Fitting a minibinder to a CBS domain-containing protein

This site, on a CBS domain-containing protein from Rhodanobacteraceae, mixes greasy helical surface with charged side chains. A binder must bury the hydrocarbon without leaving charges stranded from water or a partner. The starting binder has 70 residues, with two helices joined by an acidic loop. All structures and changes in binding here are predicted, not measured.

Target sequence: MQVHKLCTHQVVSVSPAASVTEAARLMRQRHVGMLVVVEQPNGERIPVGVLTDRDIVIQVVAPEVPCAQLRVDEVMTRDPATCSHDELLLDAVARMRTHGVRRLPVLNAKGGLCGLLSLDDIYGALGVYLQEMSRALVRGQVREMEARP

Starting binder: DDDMLEEIEEIYEILLELARFFFDGDDDNDYGSDDDPDDDFGDPDGNDDFFFLQRLLAQFDDIFYMYSNQ

The two are predicted to dock like this:
């Protein structure tokens, strides 16, 4: 089972040069608690960091840092753990565990951001997948009974 | 079906890895926030993860039972 089958493909991203205020507004508008920080040197969104609402609370709000000119690249976590879109889901989950993260940016073959893998999406997608397996087993039993008097 | 058995075994391994993630406890090495993007007014706790994992394990058990008895 590969990552691309279970990941979210609409990933909210932000420039490292954006202000923290712009990032916070984007989080609020898009209803996300994390942004993937990307550079776009050739049209591909290349991840260079991640920024969370927790990062803003802990690193900006709590220490009362003046944020008017504060940029995303001054607060973000650099060099985030990532996974490949064609990677086995098992290996990606193990990477989440070993890095202590609940989300991994997903990269295409060009190293560009193409998705976001999260534990919440994994739980949901596995639930759907198990239901499809159950339906397949039931249909097989019905067809066998009908085909073999 | 050998293909179905391989899928069942792969799902089992993924569920075990998720369980290890849940039971490894609170490690402060998390740099990528575990907050739900649609957070309400509280910190989401491990109860939601535990609930979802338990539900998945129950579904898996039903699948394995059905597979073994076809």
């Amino acid at each position: 089972m590969q990552v691309h089958k279970l990941c979210t493909h609409q990933v909210v991203s932000v420039s490292p040069a954006a202000s923290v205020t712009e990032a916070a507004r984007l989080m609020r508008q898009r209803h996300v608690g994390m942004l993937v920080v990307v550079e776009q040197p050739n049209g591909e969104r290349i991840p260079v960091g991640v920024l969370t609402d927790r990062d803003i609370v802990i690193q900006v709000v709590a220490p009362e840092v003046p944020c008017a000119q504060l940029r995303v690249d001054e607060v973000m976590t650099r060099d985030p753990a990532t996974c490949s879109h064609d990677e086995l889901l098992l290996d990606a989950v193990a990477r989440m565990r070993t890095h202590g993260v609940r989300r991994l940016p997903v990269l295409n073959a060009k190293g560009g951001l193409c998705g976001l893998l999260s534990l919440d999406d994994i739980y949901g997608a596995l639930g759907v997948y198990l239901q499809e397996m159950s339906r397949a087993l039931v249909r097989g039993q019905v067809r066998e009974m009908e085909a073999r008097p | 079906d050998d293909d179905m058995l391989e899928e069942i075994e792969e799902i089992y391994e993924i569920l075990l890895e998720l369980a290890r993630f849940f039971f490894d406890g609170d490690d402060d090495n998390d740099y990528g926030s575990d907050d739900d993007p649609d957070d309400d007014f509280g910190d989401p706790d491990g109860n939601d993860d535990f609930f979802f994992l338990q539900r998945l394990l129950a579904q898996f058990d039903d699948i394995f039972y059905m597979y073994s008895n076809q």

Substitutions are always in the binder, and each candidate is built on and compared with the best design so far.

1. Problem: Threonine goes in place of Ser33, which grazes target Asp53 and Arg103, and isoleucine in place of Asp34, which has no steady partner. Does this enhance predicted binding? Solution: No, it is essentially unaltered. Neither new loop residue holds the target, and the starting design stays.

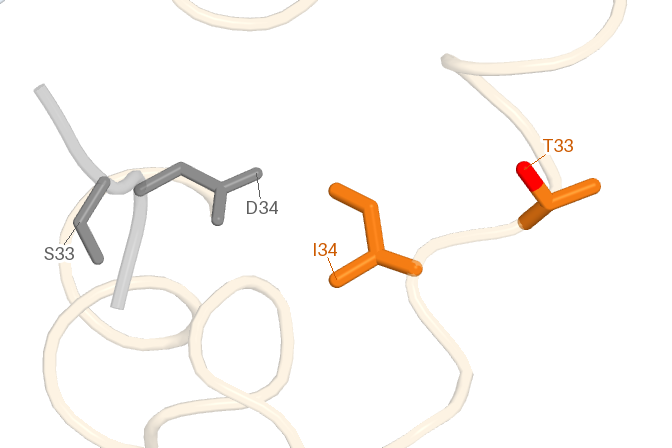
Thr33 and Ile34, with no target residue near enough to draw; close-ups show old side chains gray, new ones orange and target residues blue. Only one of the repeated predictions is pictured each time, with dashes for its possible hydrogen bonds; the description keeps to bonds found in a majority of the models.

2. Problem: Phenylalanine goes in place of Tyr31, which touches target Val101, and asparagine in place of Ile63, which lies against target Leu130, Met133, Ser134 and Leu137. Does the modelled complex tighten or loosen? Solution: It loosens greatly, leaving no reliable pose. A polar amide probably suits that greasy patch poorly, though the substitutions are not tested separately.

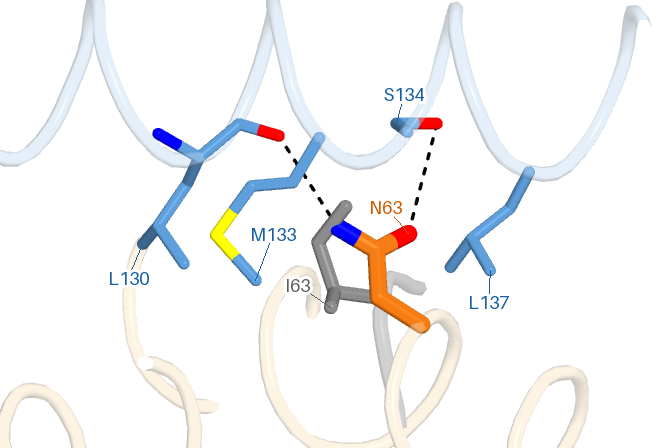
Asparagine in place of Ile63, with target Leu130, Met133, Ser134 and Leu137.

3. Problem: Arginine goes in place of Glu7, which hydrogen-bonds to target Tyr129, and alanine in place of Arg20, which sits near target Arg97. Would this likely compromise the predicted hold? Solution: Unlikely; it tightens, and both are carried forward. Arg7 keeps the hydrogen bond, rests on target Tyr129 and Met133, and forms a salt bridge with target Glu132. Ala20 removes a like charge beside Arg97, and binder Met4 now reaches target Leu137. Either substitution could explain the gain.

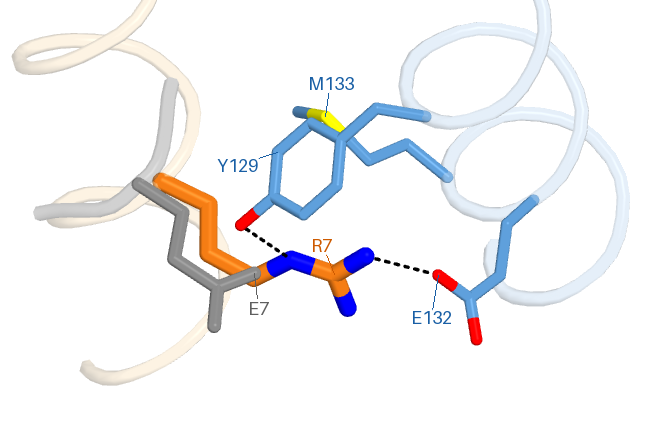
Arginine in place of Glu7, with target Tyr129, Glu132 and Met133.

4. Problem: Histidine goes in place of Asp48, which has no steady partner, and methionine in place of Phe52, which rests on target Tyr123. Does this enhance predicted binding? Solution: Yes, and both are kept. His48 hydrogen-bonds to target Asp120, while Met52 still covers Tyr123. Binder Asp49 gains a hydrogen bond to Tyr123, and binder Phe60 takes over from Leu56 against target Leu130. Trading an acid for a donor near Asp120 plausibly helps, as may the repacking.

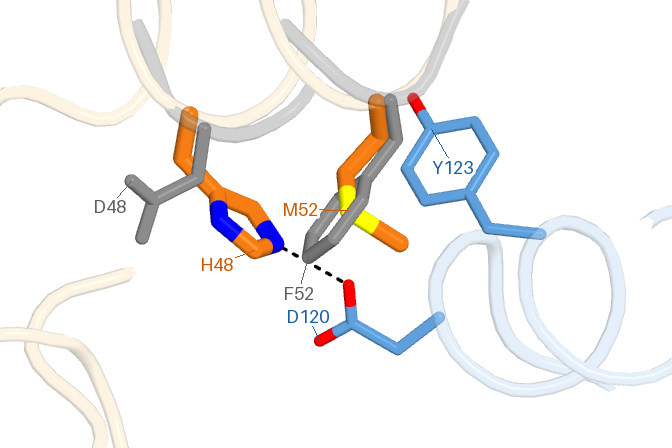
His48 and Met52, with target Asp120 and Tyr123.

5. Problem: Tryptophan goes in place of Ile11, which nestles against target Tyr129 and Leu130, and glutamate in place of Asp34, now salt-bridged to target Arg102. Does the modelled complex tighten or loosen? Solution: It loosens sharply, with no trustworthy pose. Glutamate preserves the charge, so the bulky indole is the likelier cause.

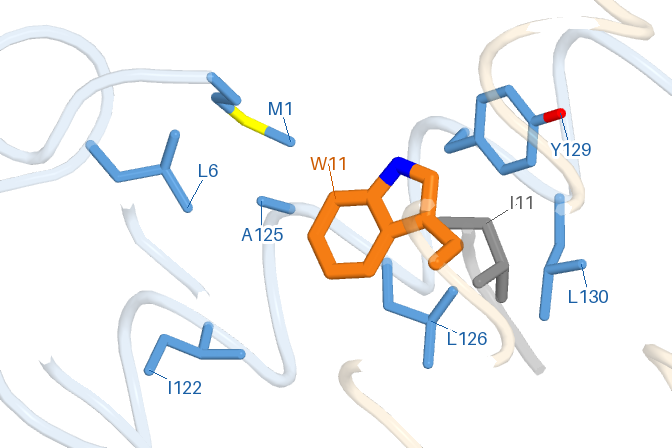
Tryptophan in place of Ile11, with target residues including Leu126, Tyr129 and Leu130.

6. Problem: Arginine goes in place of Glu13, which touches target Leu90, and glutamate in place of Tyr31, now without a steady partner. Would this likely compromise the predicted hold? Solution: Unlikely; it stays about the same, and neither is kept. Arg13 still touches Leu90, suggesting that charge matters little there, and Glu31 finds no partner.

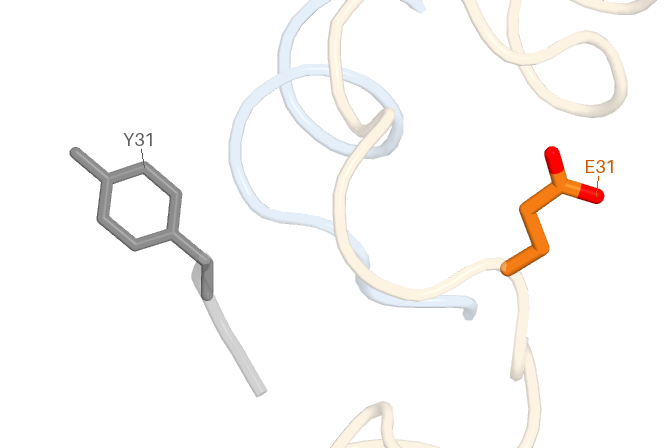
Glutamate in place of Tyr31, with no target residue near enough to draw.

7. Problem: Tyrosine goes in place of Asp30, which brushes target Thr52, Gly100 and Val101, and asparagine in place of Asp36, which has no lasting contact. Does this enhance predicted binding? Solution: No, it barely changes, and neither is kept. Tyr30 only skims target Gly100 and Asn36 target Arg102, probably too lightly to matter.

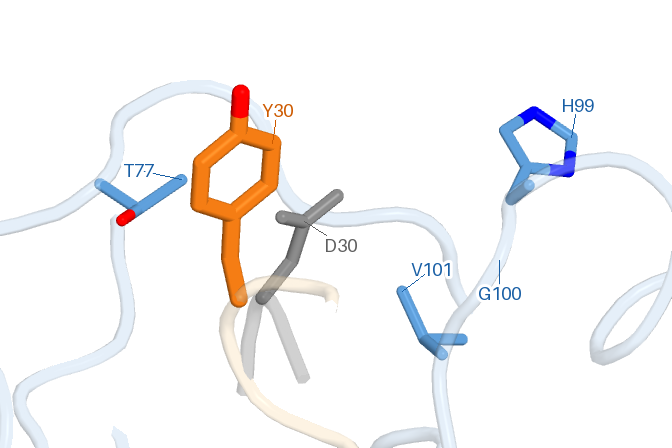
Tyrosine in place of Asp30, with target Thr77, His99, Gly100 and Val101.

8. Problem: Arginine goes in place of the unengaged Tyr31, and isoleucine in place of Asp49, which salt-bridges target Arg102 and both touches and hydrogen-bonds to target Tyr123, despite lying near target Asp120. Does the modelled complex tighten or loosen? Solution: It loosens. Arg31 finds no partner, and Ile49 keeps only the packing on Tyr123. The pose shifts: binder Asp39 pairs with target Arg103, binder Leu53 meets Tyr123, and binder Phe60 leaves target Leu130. Asp49's polar bonds seem to outweigh its nearby repulsion.

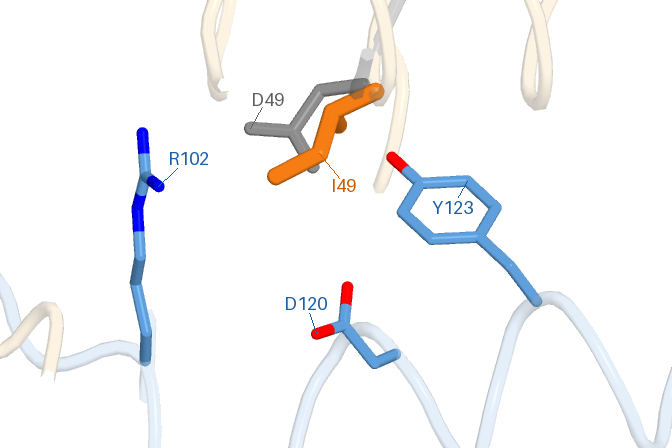
Isoleucine in place of Asp49, with target Arg102, Asp120 and Tyr123.

9. Problem: Glutamate goes in place of Ile14, which sits against target Leu89 and Leu90, and lysine in place of Ser33, which grazes target Asp53 and Arg103. Would this likely compromise the predicted hold? Solution: Yes, severely. The binder adopts another pose, where neither new residue holds the target. The cost of burying a carboxylate against leucines is the probable reason.

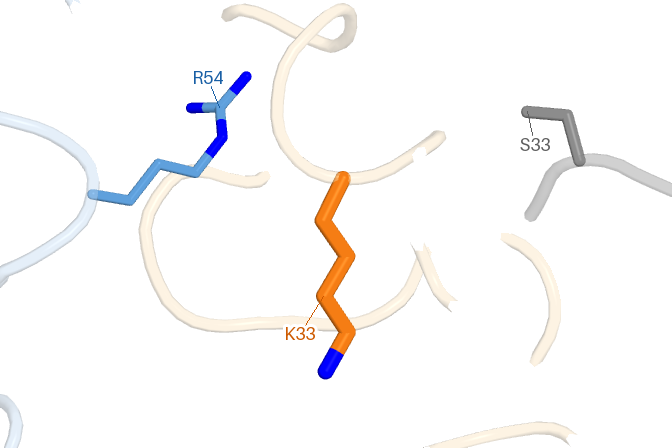
Lysine in place of Ser33, with target Arg54 and the old binder overlaid on the new pose.

10. Problem: Alanine goes in place of Phe21, which lies on target Met96, Arg97 and Leu119, and aspartate in place of Tyr67, which covers target Leu137. Does this enhance predicted binding? Solution: No, it reduces it greatly, and the pose becomes uncertain. Two rings leave largely nonpolar surfaces, and either loss could be responsible.

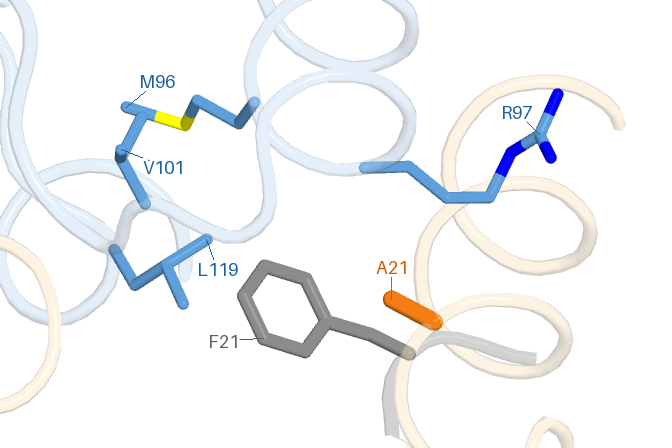
Alanine in place of Phe21, with target Met96, Arg97, Val101 and Leu119.

11. Problem: Valine goes in place of both Ile11, against target Tyr129 and Leu130, and Ile63, against target Leu130, Met133, Ser134 and Leu137. Does the modelled complex tighten or loosen? Solution: It tightens, and both are carried forward. Val11 keeps its partners, Val63 gives up only Leu137, and binder Ile8 gains contact with target Met133. Slightly smaller branched side chains may let the helices seat better, though neither valine is tested alone.

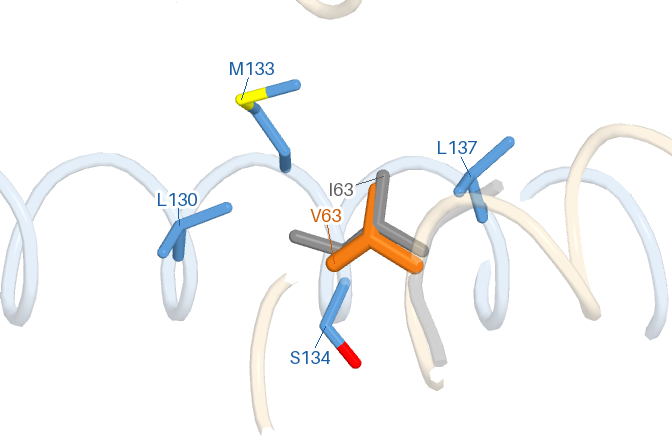
Valine in place of Ile63, with target Leu130, Met133, Ser134 and Leu137.

12. Problem: Asparagine goes in place of Asp39, now salt-bridged to target Arg103, and arginine in place of Phe51, which has no steady partner. Would this likely compromise the predicted hold? Solution: Unlikely; it hardly moves, and neither is kept. Neither new residue engages the target, so the salt bridge appears dispensable.

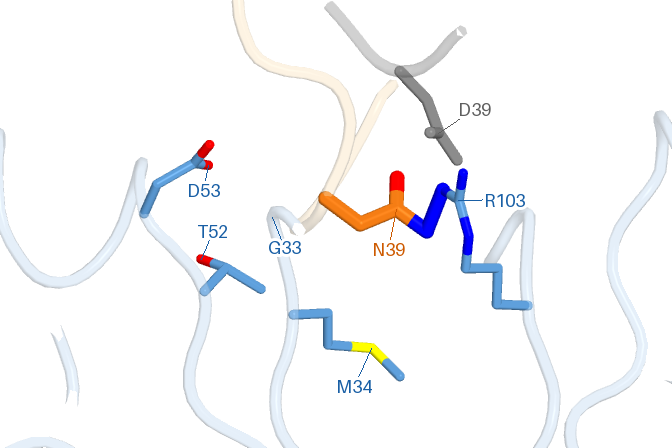
Asparagine in place of Asp39, with target residues including Asp53 and Arg103.

13. Problem: Tyrosine goes in place of Phe21, on target Met96, Arg97 and Leu119, and asparagine in place of the unengaged Asp45. Does this enhance predicted binding? Solution: No, it is about the same, and neither is kept. Tyr21 retains the packing and hydrogen-bonds to the backbone of target Val101, while Asn45 touches target Arg102. The new bond may merely replace one to water.

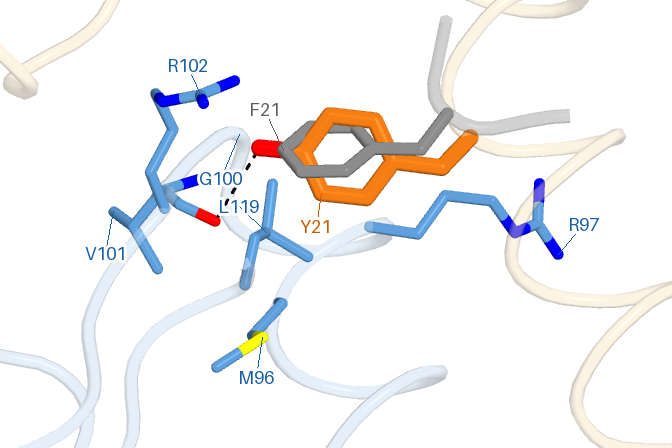
Tyrosine in place of Phe21, with target residues including Met96, Arg97, Val101 and Leu119.

14. Problem: Tyrosine again goes in place of Phe21, on the same patch, now with asparagine in place of Asp39, the partner of target Arg103. Does the modelled complex tighten or loosen? Solution: Neither, and the best design so far stands. Tyr21 repeats its contacts, the salt bridge disappears, and binder Glu10 settles against target Met1. Either ring seems to serve at position 21.

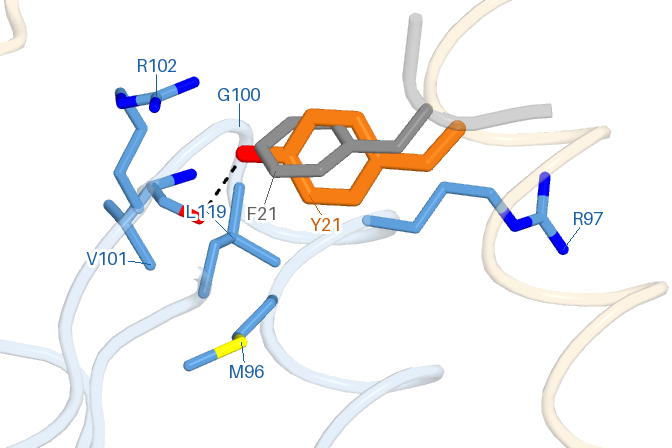
Tyr21, with target residues including Met96, Arg97, Val101 and Leu119.

15. Problem: Proline goes in place of Asp35, which skims target Gly33, Met34, Thr52 and Arg103, and threonine in place of Gly42, which has no steady partner. Would this likely compromise the predicted hold? Solution: Unlikely; it is much the same, and neither is kept. Neither engages the target, and the loop apparently tolerates stiffer residues.

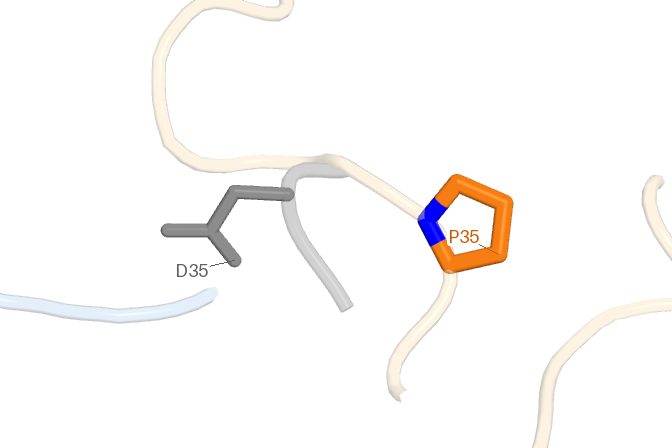
Proline in place of Asp35, with no target residue near enough to draw.

16. Problem: Asparagine goes in place of Ile14, against target Leu89, Leu90 and Leu126, and isoleucine in place of Gln70, which brushes target Leu137 and Gln141. Does this enhance predicted binding? Solution: No, it falls steeply and the pose changes. Asn14 has no steady contact, and Ile70 only grazes Leu137. Together with the glutamate result, this suggests that position 14 needs a nonpolar side chain.

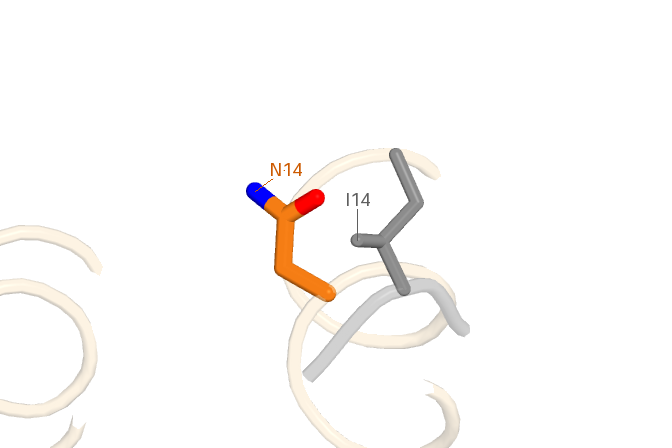
Asparagine in place of Ile14, with no target residue near enough to draw.

17. Problem: Alanine goes in place of Val11, against target Tyr129 and Leu130, and phenylalanine in place of Met66, against target Leu137 and Val138. Does the modelled complex tighten or loosen? Solution: It loosens greatly, with no dependable pose. Alanine may leave a gap, or the rigid ring may fit worse than flexible methionine.

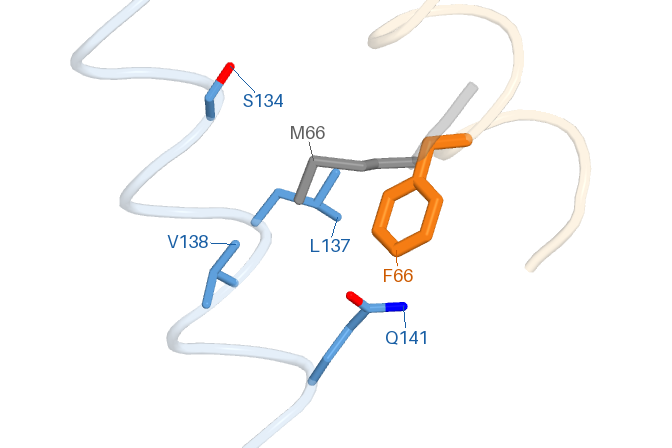
Phenylalanine in place of Met66, with target Ser134, Leu137, Val138 and Gln141.

The best design overall is candidate 11, carrying Arg7, Val11, Ala20, His48, Met52 and Val63. It is predicted to bind far better than the start, with a confidently modelled interface.

Final binder: DDDMLERIEEVYEILLELAAFFFDGDDDNDYGSDDDPDDDFGDPDGNHDFFMLQRLLAQFDDVFYMYSNQ

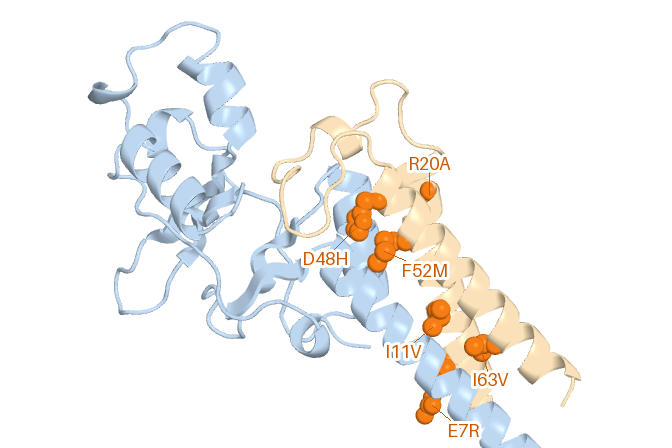
The final complex, with the target pale blue, the binder pale orange and side chains that differ from the start as orange spheres.

The predictions favor a nonpolar core carried by the binder's two helices. They favor isoleucine at 14 against the target's leucines, an aromatic ring at 21 against target Met96, Arg97 and Leu119, and modest branched side chains, best of those tried the two valines, at 11 and 63 around target Leu130. Met66 and Tyr67 extend the cover to target Leu137.

Around this core, the predictions favor Asp49 between target Arg102 and Tyr123, His48 facing target Asp120, Met52 on Tyr123, Arg7 along target Tyr129 and Met133, and no positive charge at 20, leaving binder Glu17 to pair with target Arg97. They disfavor polar residues at 14 and 63, very large or very small ones at 11, and the loss of the ring at 21 or the acid at 49, though each inference rests on paired substitutions. The loop substitutions tried bring no predicted gain.